# Fitting a nanobody to a beta-xylosidase lectin-like domain

The surface we'll be looking at is a patch of strands and loops, where aromatic and aliphatic side chains sit among charged ones. It belongs to a fungal protein from leotiomyceta that contains a beta-xylosidase C-terminal Concanavalin A-like domain, and the binder covering it was a 119-residue nanobody.

Here is the target: MFQVRLVLCQIFLWAMSFAPTPHATSAESQWKWLNYNASAISPIGEVITIHTPPDTDIWRPSLEKDNFTAPYLYTSIPTANFESVKVTVQADWKTLFDQGGLVITFPERQGHNYLQWIKAGVEFTDGAPYLGVVGTDRLSDWSLSPMLQGADTGTASIEIVRDGADAWVYAIEGTTRRALRQVTWAFGEGCSEKMHVGIYAAKPTRESGEGHEFDTLAVTFKAFSLKTKS

And here is the starting nanobody: QVQLVESGGGVVQPGRSLRLSCAASGFTFSDYITGWYRQAPGKQRELVAYIGFIRGTPRYADSVKGRFTISRDNSKNTMYLQMNSLKPEDTAVYYCARIDKGYPGDGYWGQGTQVTVSS

Modelled complex:
Amino acid sequence: MFQVRLVLCQIFLWAMSFAPTPHATSAESQWKWLNYNASAISPIGEVITIHTPPDTDIWRPSLEKDNFTAPYLYTSIPTANFESVKVTVQADWKTLFDQGGLVITFPERQGHNYLQWIKAGVEFTDGAPYLGVVGTDRLSDWSLSPMLQGADTGTASIEIVRDGADAWVYAIEGTTRRALRQVTWAFGEGCSEKMHVGIYAAKPTRESGEGHEFDTLAVTFKAFSLKTKS
Amino acid sequence: QVQLVESGGGVVQPGRSLRLSCAASGFTFSDYITGWYRQAPGKQRELVAYIGFIRGTPRYADSVKGRFTISRDNSKNTMYLQMNSLKPEDTAVYYCARIDKGYPGDGYWGQGTQVTVSS
Repeated sequence: MFQVRLVLCQIFLWAMSFAPTPHATSAESQWKWLNYNASAISPIGEVITIHTPPDTDIWRPSLEKDNFTAPYLYTSIPTANFESVKVTVQADWKTLFDQGGLVITFPERQGHNYLQWIKAGVEFTDGAPYLGVVGTDRLSDWSLSPMLQGADTGTASIEIVRDGADAWVYAIEGTTRRALRQVTWAFGEGCSEKMHVGIYAAKPTRESGEGHEFDTLAVTFKAFSLKTKS
Repeated sequence: QVQLVESGGGVVQPGRSLRLSCAASGFTFSDYITGWYRQAPGKQRELVAYIGFIRGTPRYADSVKGRFTISRDNSKNTMYLQMNSLKPEDTAVYYCARIDKGYPGDGYWGQGTQVTVSS
């Protein structure tokens, strides 16, 4: 029964992905900004810098505190077509909860009146940059892992991979692919017909000091790769 | 119930020291990111010092680095701020806080303790 649902979901989304839609170029019409006033371009083959204002995050610790205020550059794809996404992210991570990385969202999940998403990247906490992964089905559930490479330069490479009904999140550290989190609800029962995939940056905590309370965090992205089925 | 109670504020001359204390109930300091905010008259509240829960590494605002020391005594569930070489610009209400992830204003903090540095 579960396998039949997966096949039907793939068939519907696969058929929609083969609809006569022009092959996407790097044109801005395929990519959009949320919470950021700039021209959208594809991050593929680009170096993108997001300058996030303070007081921004993506986090839902309760239904009454649903925060999706961070700059987010994304594209929409049929969920059935998703294979993987990865990016290399770099910043001067220095202030509590400074963040940058990948976000995928499932805006049309059947039977849900709240947005589901996965957030993966660098998050500054406990005096250091860490690799953070948040799975948000109903509420946010956060995992932390030390950066085994790149902490001195503030650089991490993060990948989200579909495996059947699951999403797996990895750190890419040289030639090593290190598992960070499994998310078992992402591609399973009642899957969203389309999903959003992209890069984000957040700065939940303002800088201290007179005249610095509105300083932005600059987060740079490179080597963005989105792999989809045809 | 989460409660935080600050103590140890007062009026001191420049160059002197004060030690602030924060007693917590309803949670354990070592399980959370905790720290000290201050708010001077007419200014926004700023994070002065904090300790995380994974490695316990203290972090400081540049304006107090080298003069202030944050610490925790987990056996007493108490957090401290040792303030040395006080300057008039350190005059503020000081708040201890449990700093919750994702929103700077969403944590828990006490009612504050006044520190006044004046000659």

The structures and binding changes were all computed, and none was checked by experiment. Numbering runs sequentially along each chain, without an antibody scheme. At each step, a script made swaps in the current lead, the best design up to that point.

## 1. Y50L/T57V/G102P

We begin with Y50L/T57V in CDR2 and G102P in CDR3. Y50 rested against target L96, T57 grazed target D126, and G102 lightly touched target D57, W59, N67 and P204.

All told, the variant was predicted to bind far more weakly, and it was dropped. It could not be placed reliably on the target, so no new contacts pointed to a culprit.

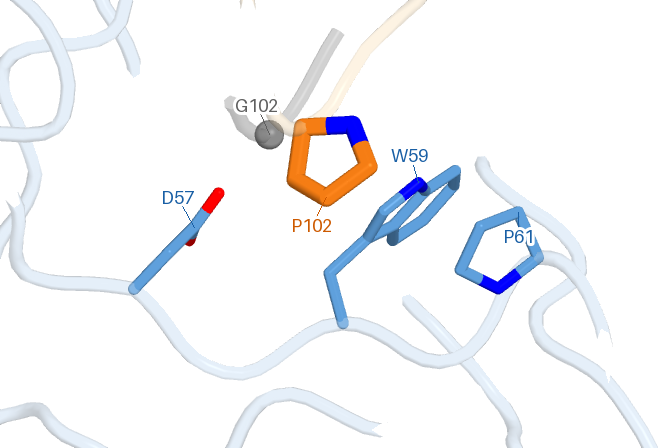
G102P beside target D57, W59 and P61, with the old side chain gray, the new one orange and target residues blue. Only one of the repeated predictions is pictured each time, with dashes for its possible hydrogen bonds; the discussion ignores those that don't recur across predictions.

## 2. G102L

Next, G102L alone replaced that same glycine near target D57 and W59.

The swap made predicted binding far weaker, with no trustworthy pose, so glycine stayed. Its light contacts may have concealed a space too tight for a side chain, or the loop may have needed glycine's flexibility.

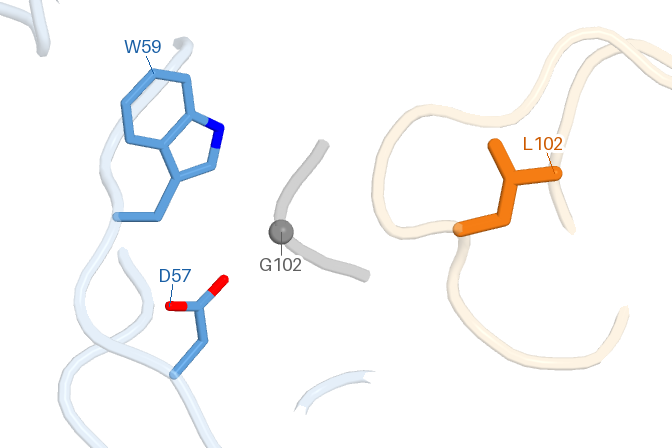
G102L, laid onto the earlier design's pose, with target D57 and W59.

## 3. Y50V

Y50V exchanged the CDR2 ring lying against target L96 for a short, branched side chain.

The variant's computed affinity fell sharply, and the lead was unchanged. No dependable complex emerged, but valine was plausibly too small to cover the leucine as a broad ring could.

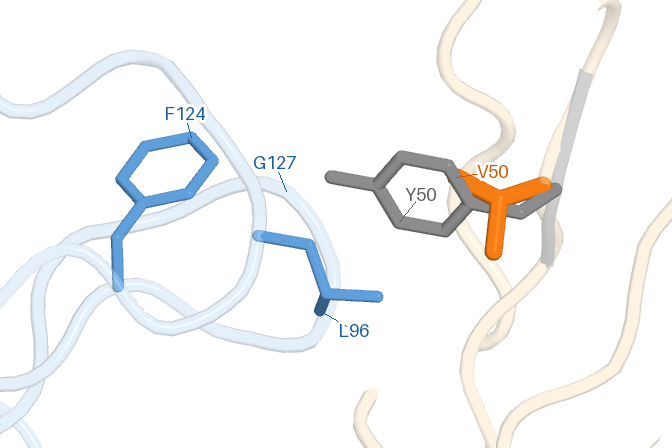
Y50V, superimposed on the earlier design's pose, with target L96, F124 and G127.

## 4. P104N

Back in CDR3, P104N replaced a proline that brushed target D55 and P204.

Overall, the variant was predicted to bind about the same, and the lead kept proline. Asparagine made the same glancing contacts, which suggests that little depended on proline's rigid ring.

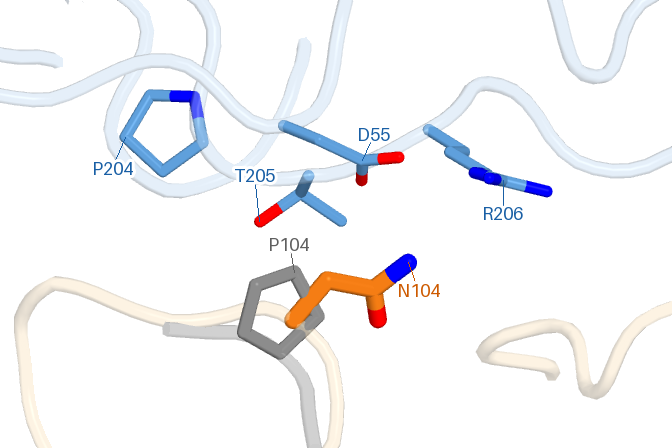
P104N near target D55, P204, T205 and R206.

## 5. I33L/G56E/I99M

I33L/G56E/I99M altered each CDR in turn. I33 leaned on target L96 and F97, the G56 backbone hydrogen-bonded to target D126, and I99 also met target L96.

Together, the swaps made modelled binding much weaker and were discarded. The pose was uncertain. Glutamate may have repelled the target's aspartate, or the reshaped hydrophobic side chains may have fitted poorly.

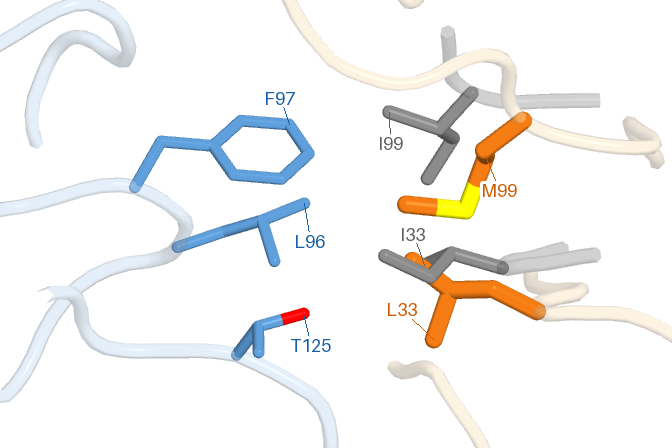
I33L/I99M with target L96, F97 and T125.

## 6. I54V/R55G/G102Y

This step combined I54V/R55G in CDR2 with G102Y. Both CDR2 residues bonded to target D126 through their backbones, and I54 also pressed against target D126 and Y130. G102 skimmed target D57 and W59.

Predicted affinity dropped steeply, and the lead held. Without a reliable pose the cause stayed open, although every variant that replaced G102 had fared badly, consistent with a need for glycine there.

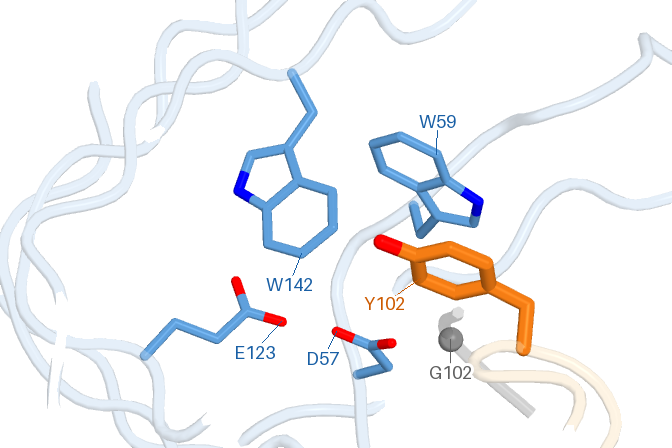
G102Y with target D57, W59, E123 and W142.

## 7. K101Y

Now consider K101Y, in CDR3. The lysine lay against target W59, F97 and W142, and its backbone hydrogen-bonded to that W59. Its tip formed a salt bridge with target E123, close to the target's positively charged K119.

All told, the variant was expected to bind far more weakly, and lysine stayed. There was no convincing pose. Lysine probably suited this site by offering a slim hydrocarbon stem to the rings and a positive charge to the acid, a combination tyrosine lacks.

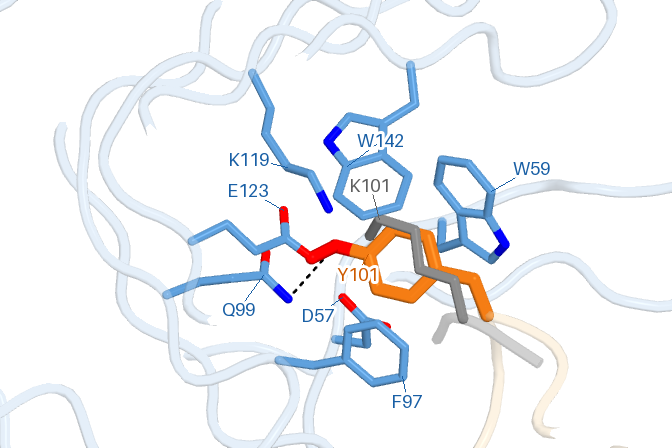
K101Y among target D57, W59, F97, Q99, K119, E123 and W142.

## 8. R59W

R59W changed the binder's own position 59, in CDR2. The arginine hydrogen-bonded to the backbone of target K94 and rested on target F124 and G127.

R59W made predicted binding stronger, and this variant became the current lead. Tryptophan kept the K94 bond and the F124 contact. Elsewhere, binder L47 gained a backbone hydrogen bond to target S208 and binder Y50 bonded to the backbone of target G127, while binder G56 lost its bond to target D126. The rigid indole, itself a hydrogen-bond donor, may have seated the nanobody better.

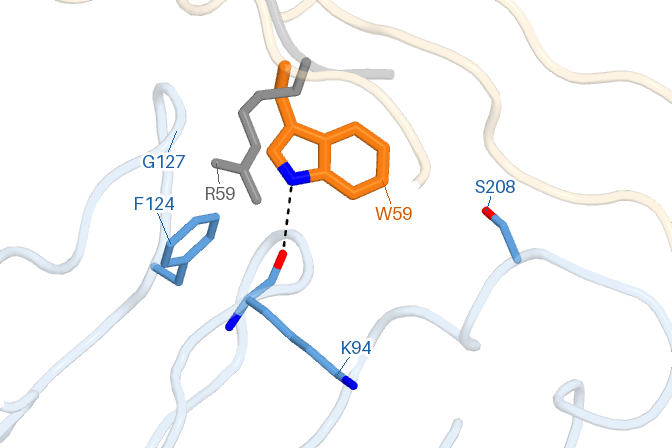
Binder swap R59W with target K94, F124, G127 and S208.

## 9. F53I/R55V/D100E

Then came F53I/R55V in CDR2, with D100E in CDR3. F53 and R55 held target D126 through backbone hydrogen bonds, while D100 only just reached target F97.

The variant's computed affinity increased, and all three swaps joined R59W in the lead. The new residues made the same contacts as the old, so the contacts did not explain the gain, and no single swap could be credited.

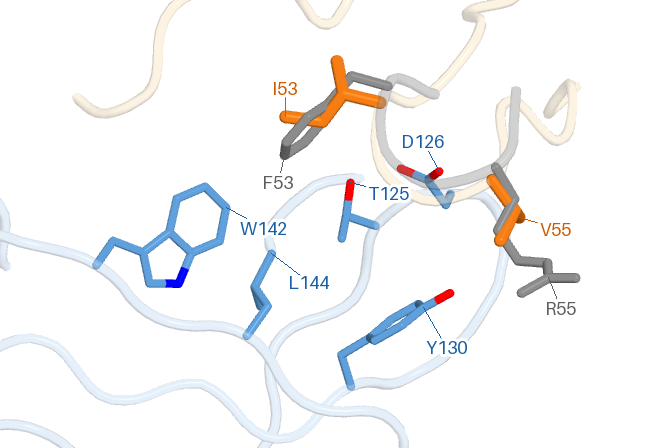
F53I/R55V with target T125, D126, Y130, W142 and L144.

## 10. W59R

W59R put arginine back into the binder's CDR2, where tryptophan bonded to the backbone of target K94 and now lay against both target F124 and G127.

On balance, the variant was predicted to bind more weakly, so tryptophan remained. Arginine retained only the G127 contact, and binder Y50 lost its bonds to the backbone of target D126 and G127. This supported the idea that tryptophan helped position its neighbours.

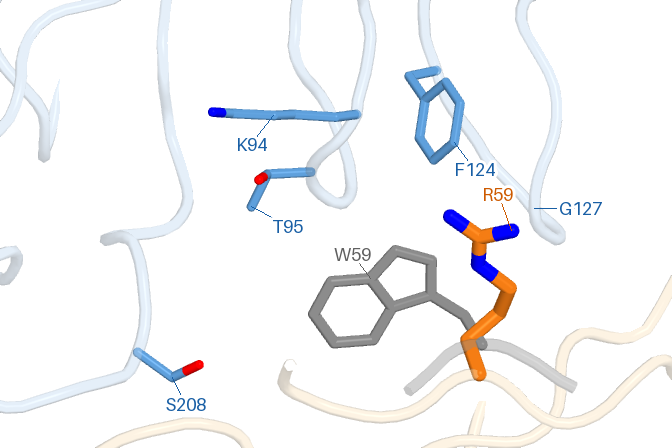
Binder swap W59R with target K94, T95, F124, G127 and S208.

## 11. G52S

G52S added a small polar side chain to a CDR2 glycine in faint contact with target D126.

It made computed binding far weaker and was not kept. No pose could be trusted, but even serine may have crowded or bent the loop whose backbone cradled that aspartate.

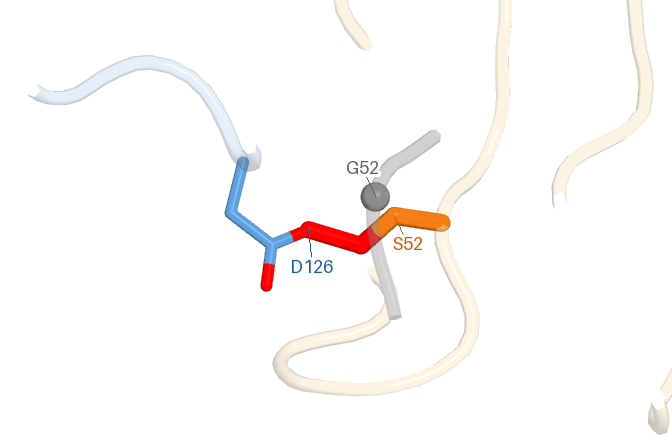
G52S beside target D126.

## 12. I53E/V55I/D106E

I53E/V55I revisited two CDR2 residues whose backbones bonded to target D126. D106E lengthened a CDR3 acid that formed a salt bridge with target K65.

The variant's predicted affinity decreased, leaving the lead in place. The backbone bonds survived, but E106 merely grazed K65. The lost salt bridge may have mattered, as may the new negative charge near target D126; this step could not separate the swaps.

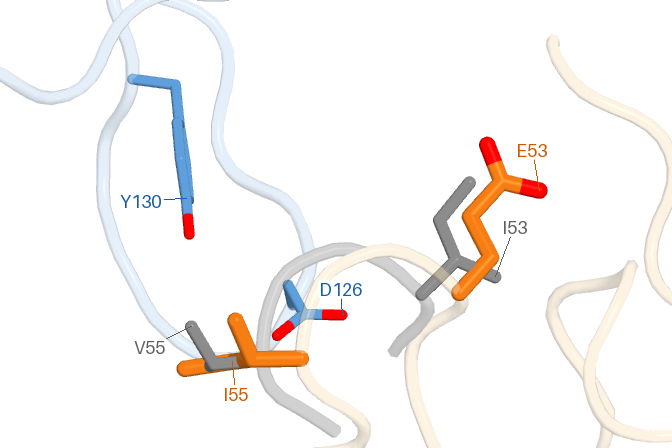
I53E/V55I with target D126 and Y130.

## 13. Y50F/K101L/Y103P

Y50F/K101L/Y103P spanned CDR2 and CDR3. Y50 covered target L96 and bonded to the backbone of target D126 and G127. K101 sat among the target's aromatic rings, now pairing with both target D57 and E123. Y103 lay along target K65, D66 and N67, bonding to the backbone of the last two.

Taken together, the swaps were predicted to weaken binding greatly, and none was retained. The placement was unreliable. Losing Y50's hydroxyl or K101's charge was a plausible cause, as was proline's constraint on the loop.

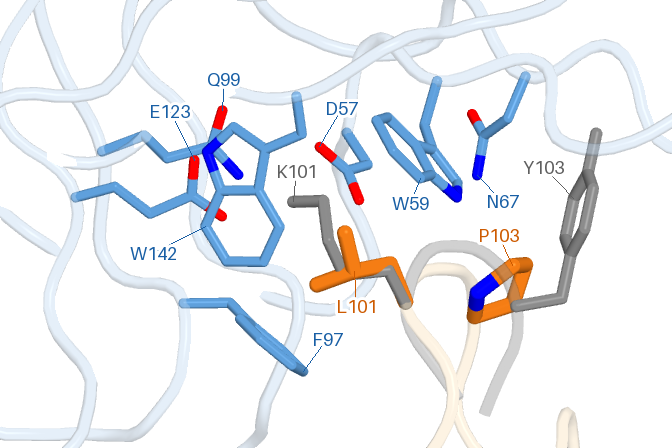
K101L/Y103P with target D57, W59, N67, F97, Q99, E123 and W142.

## 14. Y103L

Y103L changed only that CDR3 tyrosine, with its packing and hydrogen bonds along the target's K65 to N67 stretch.

The swap made modelled binding stronger and entered the lead. Leucine gave up those contacts and settled against target D55 and P204. A compact hydrophobic side chain beside the proline ring may have been worth more than hydrogen bonds that had to compete with water.

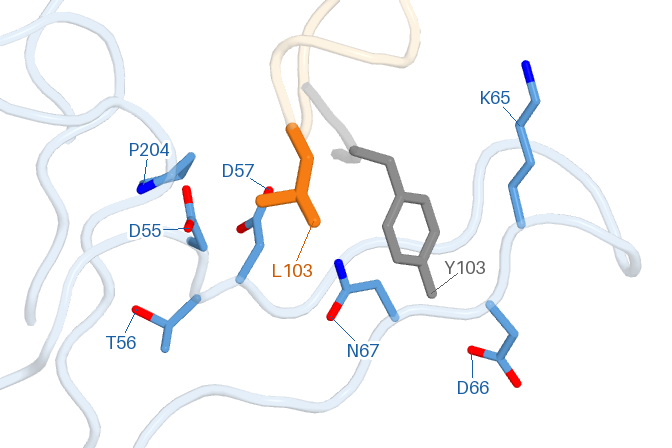
Y103L with target D55, T56, D57, K65, D66, N67 and P204.

## What this target wants

The best design carried F53I/R55V/R59W/D100E/Y103L. Its interface was modelled with confidence, and it was predicted to bind far better than the start.

Here is its sequence: QVQLVESGGGVVQPGRSLRLSCAASGFTFSDYITGWYRQAPGKQRELVAYIGIIVGTPWYADSVKGRFTISRDNSKNTMYLQMNSLKPEDTAVYYCARIEKGLPGDGYWGQGTQVTVSS

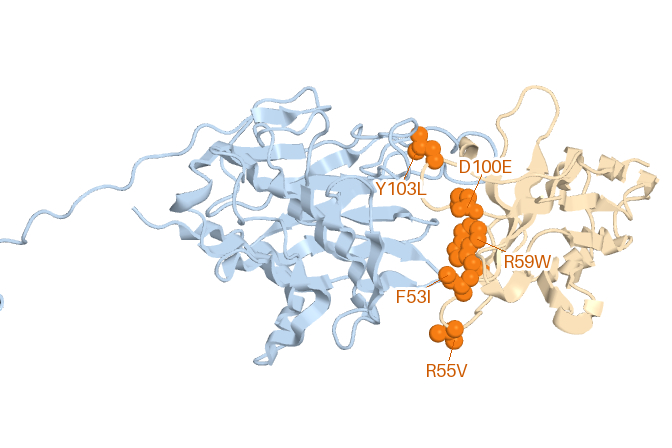
The whole final complex, with the target pale blue, the binder pale orange and side chains that differ from the start as orange spheres.

So, in CDR2, the predictions favor a backbone from positions 53 to 56 that hydrogen-bonds to target D126, with I54 against target Y130 and L144. Aliphatic residues suited 53 and 55, though they arrived together with D100E. Tryptophan was preferred to arginine at binder 59, against target F124, and tyrosine at binder 50 supplied both a ring for target L96 and hydrogen bonds to the target backbone.

In CDR3, the predictions favor lysine at 101, reaching past target W59, F97 and W142 to E123, and leucine at 103 against target P204. Around these, binder I33, L47 and I99 covered the hydrophobic patch at target L96 and F97, while framework K43 paired with target E210, although none was tested alone.

The clearest things to avoid were side chains at the binder's glycines 52 and 102, a small residue in place of its Y50, and the loss of its K101. More tentatively, the predictions argue against new acids near target D126.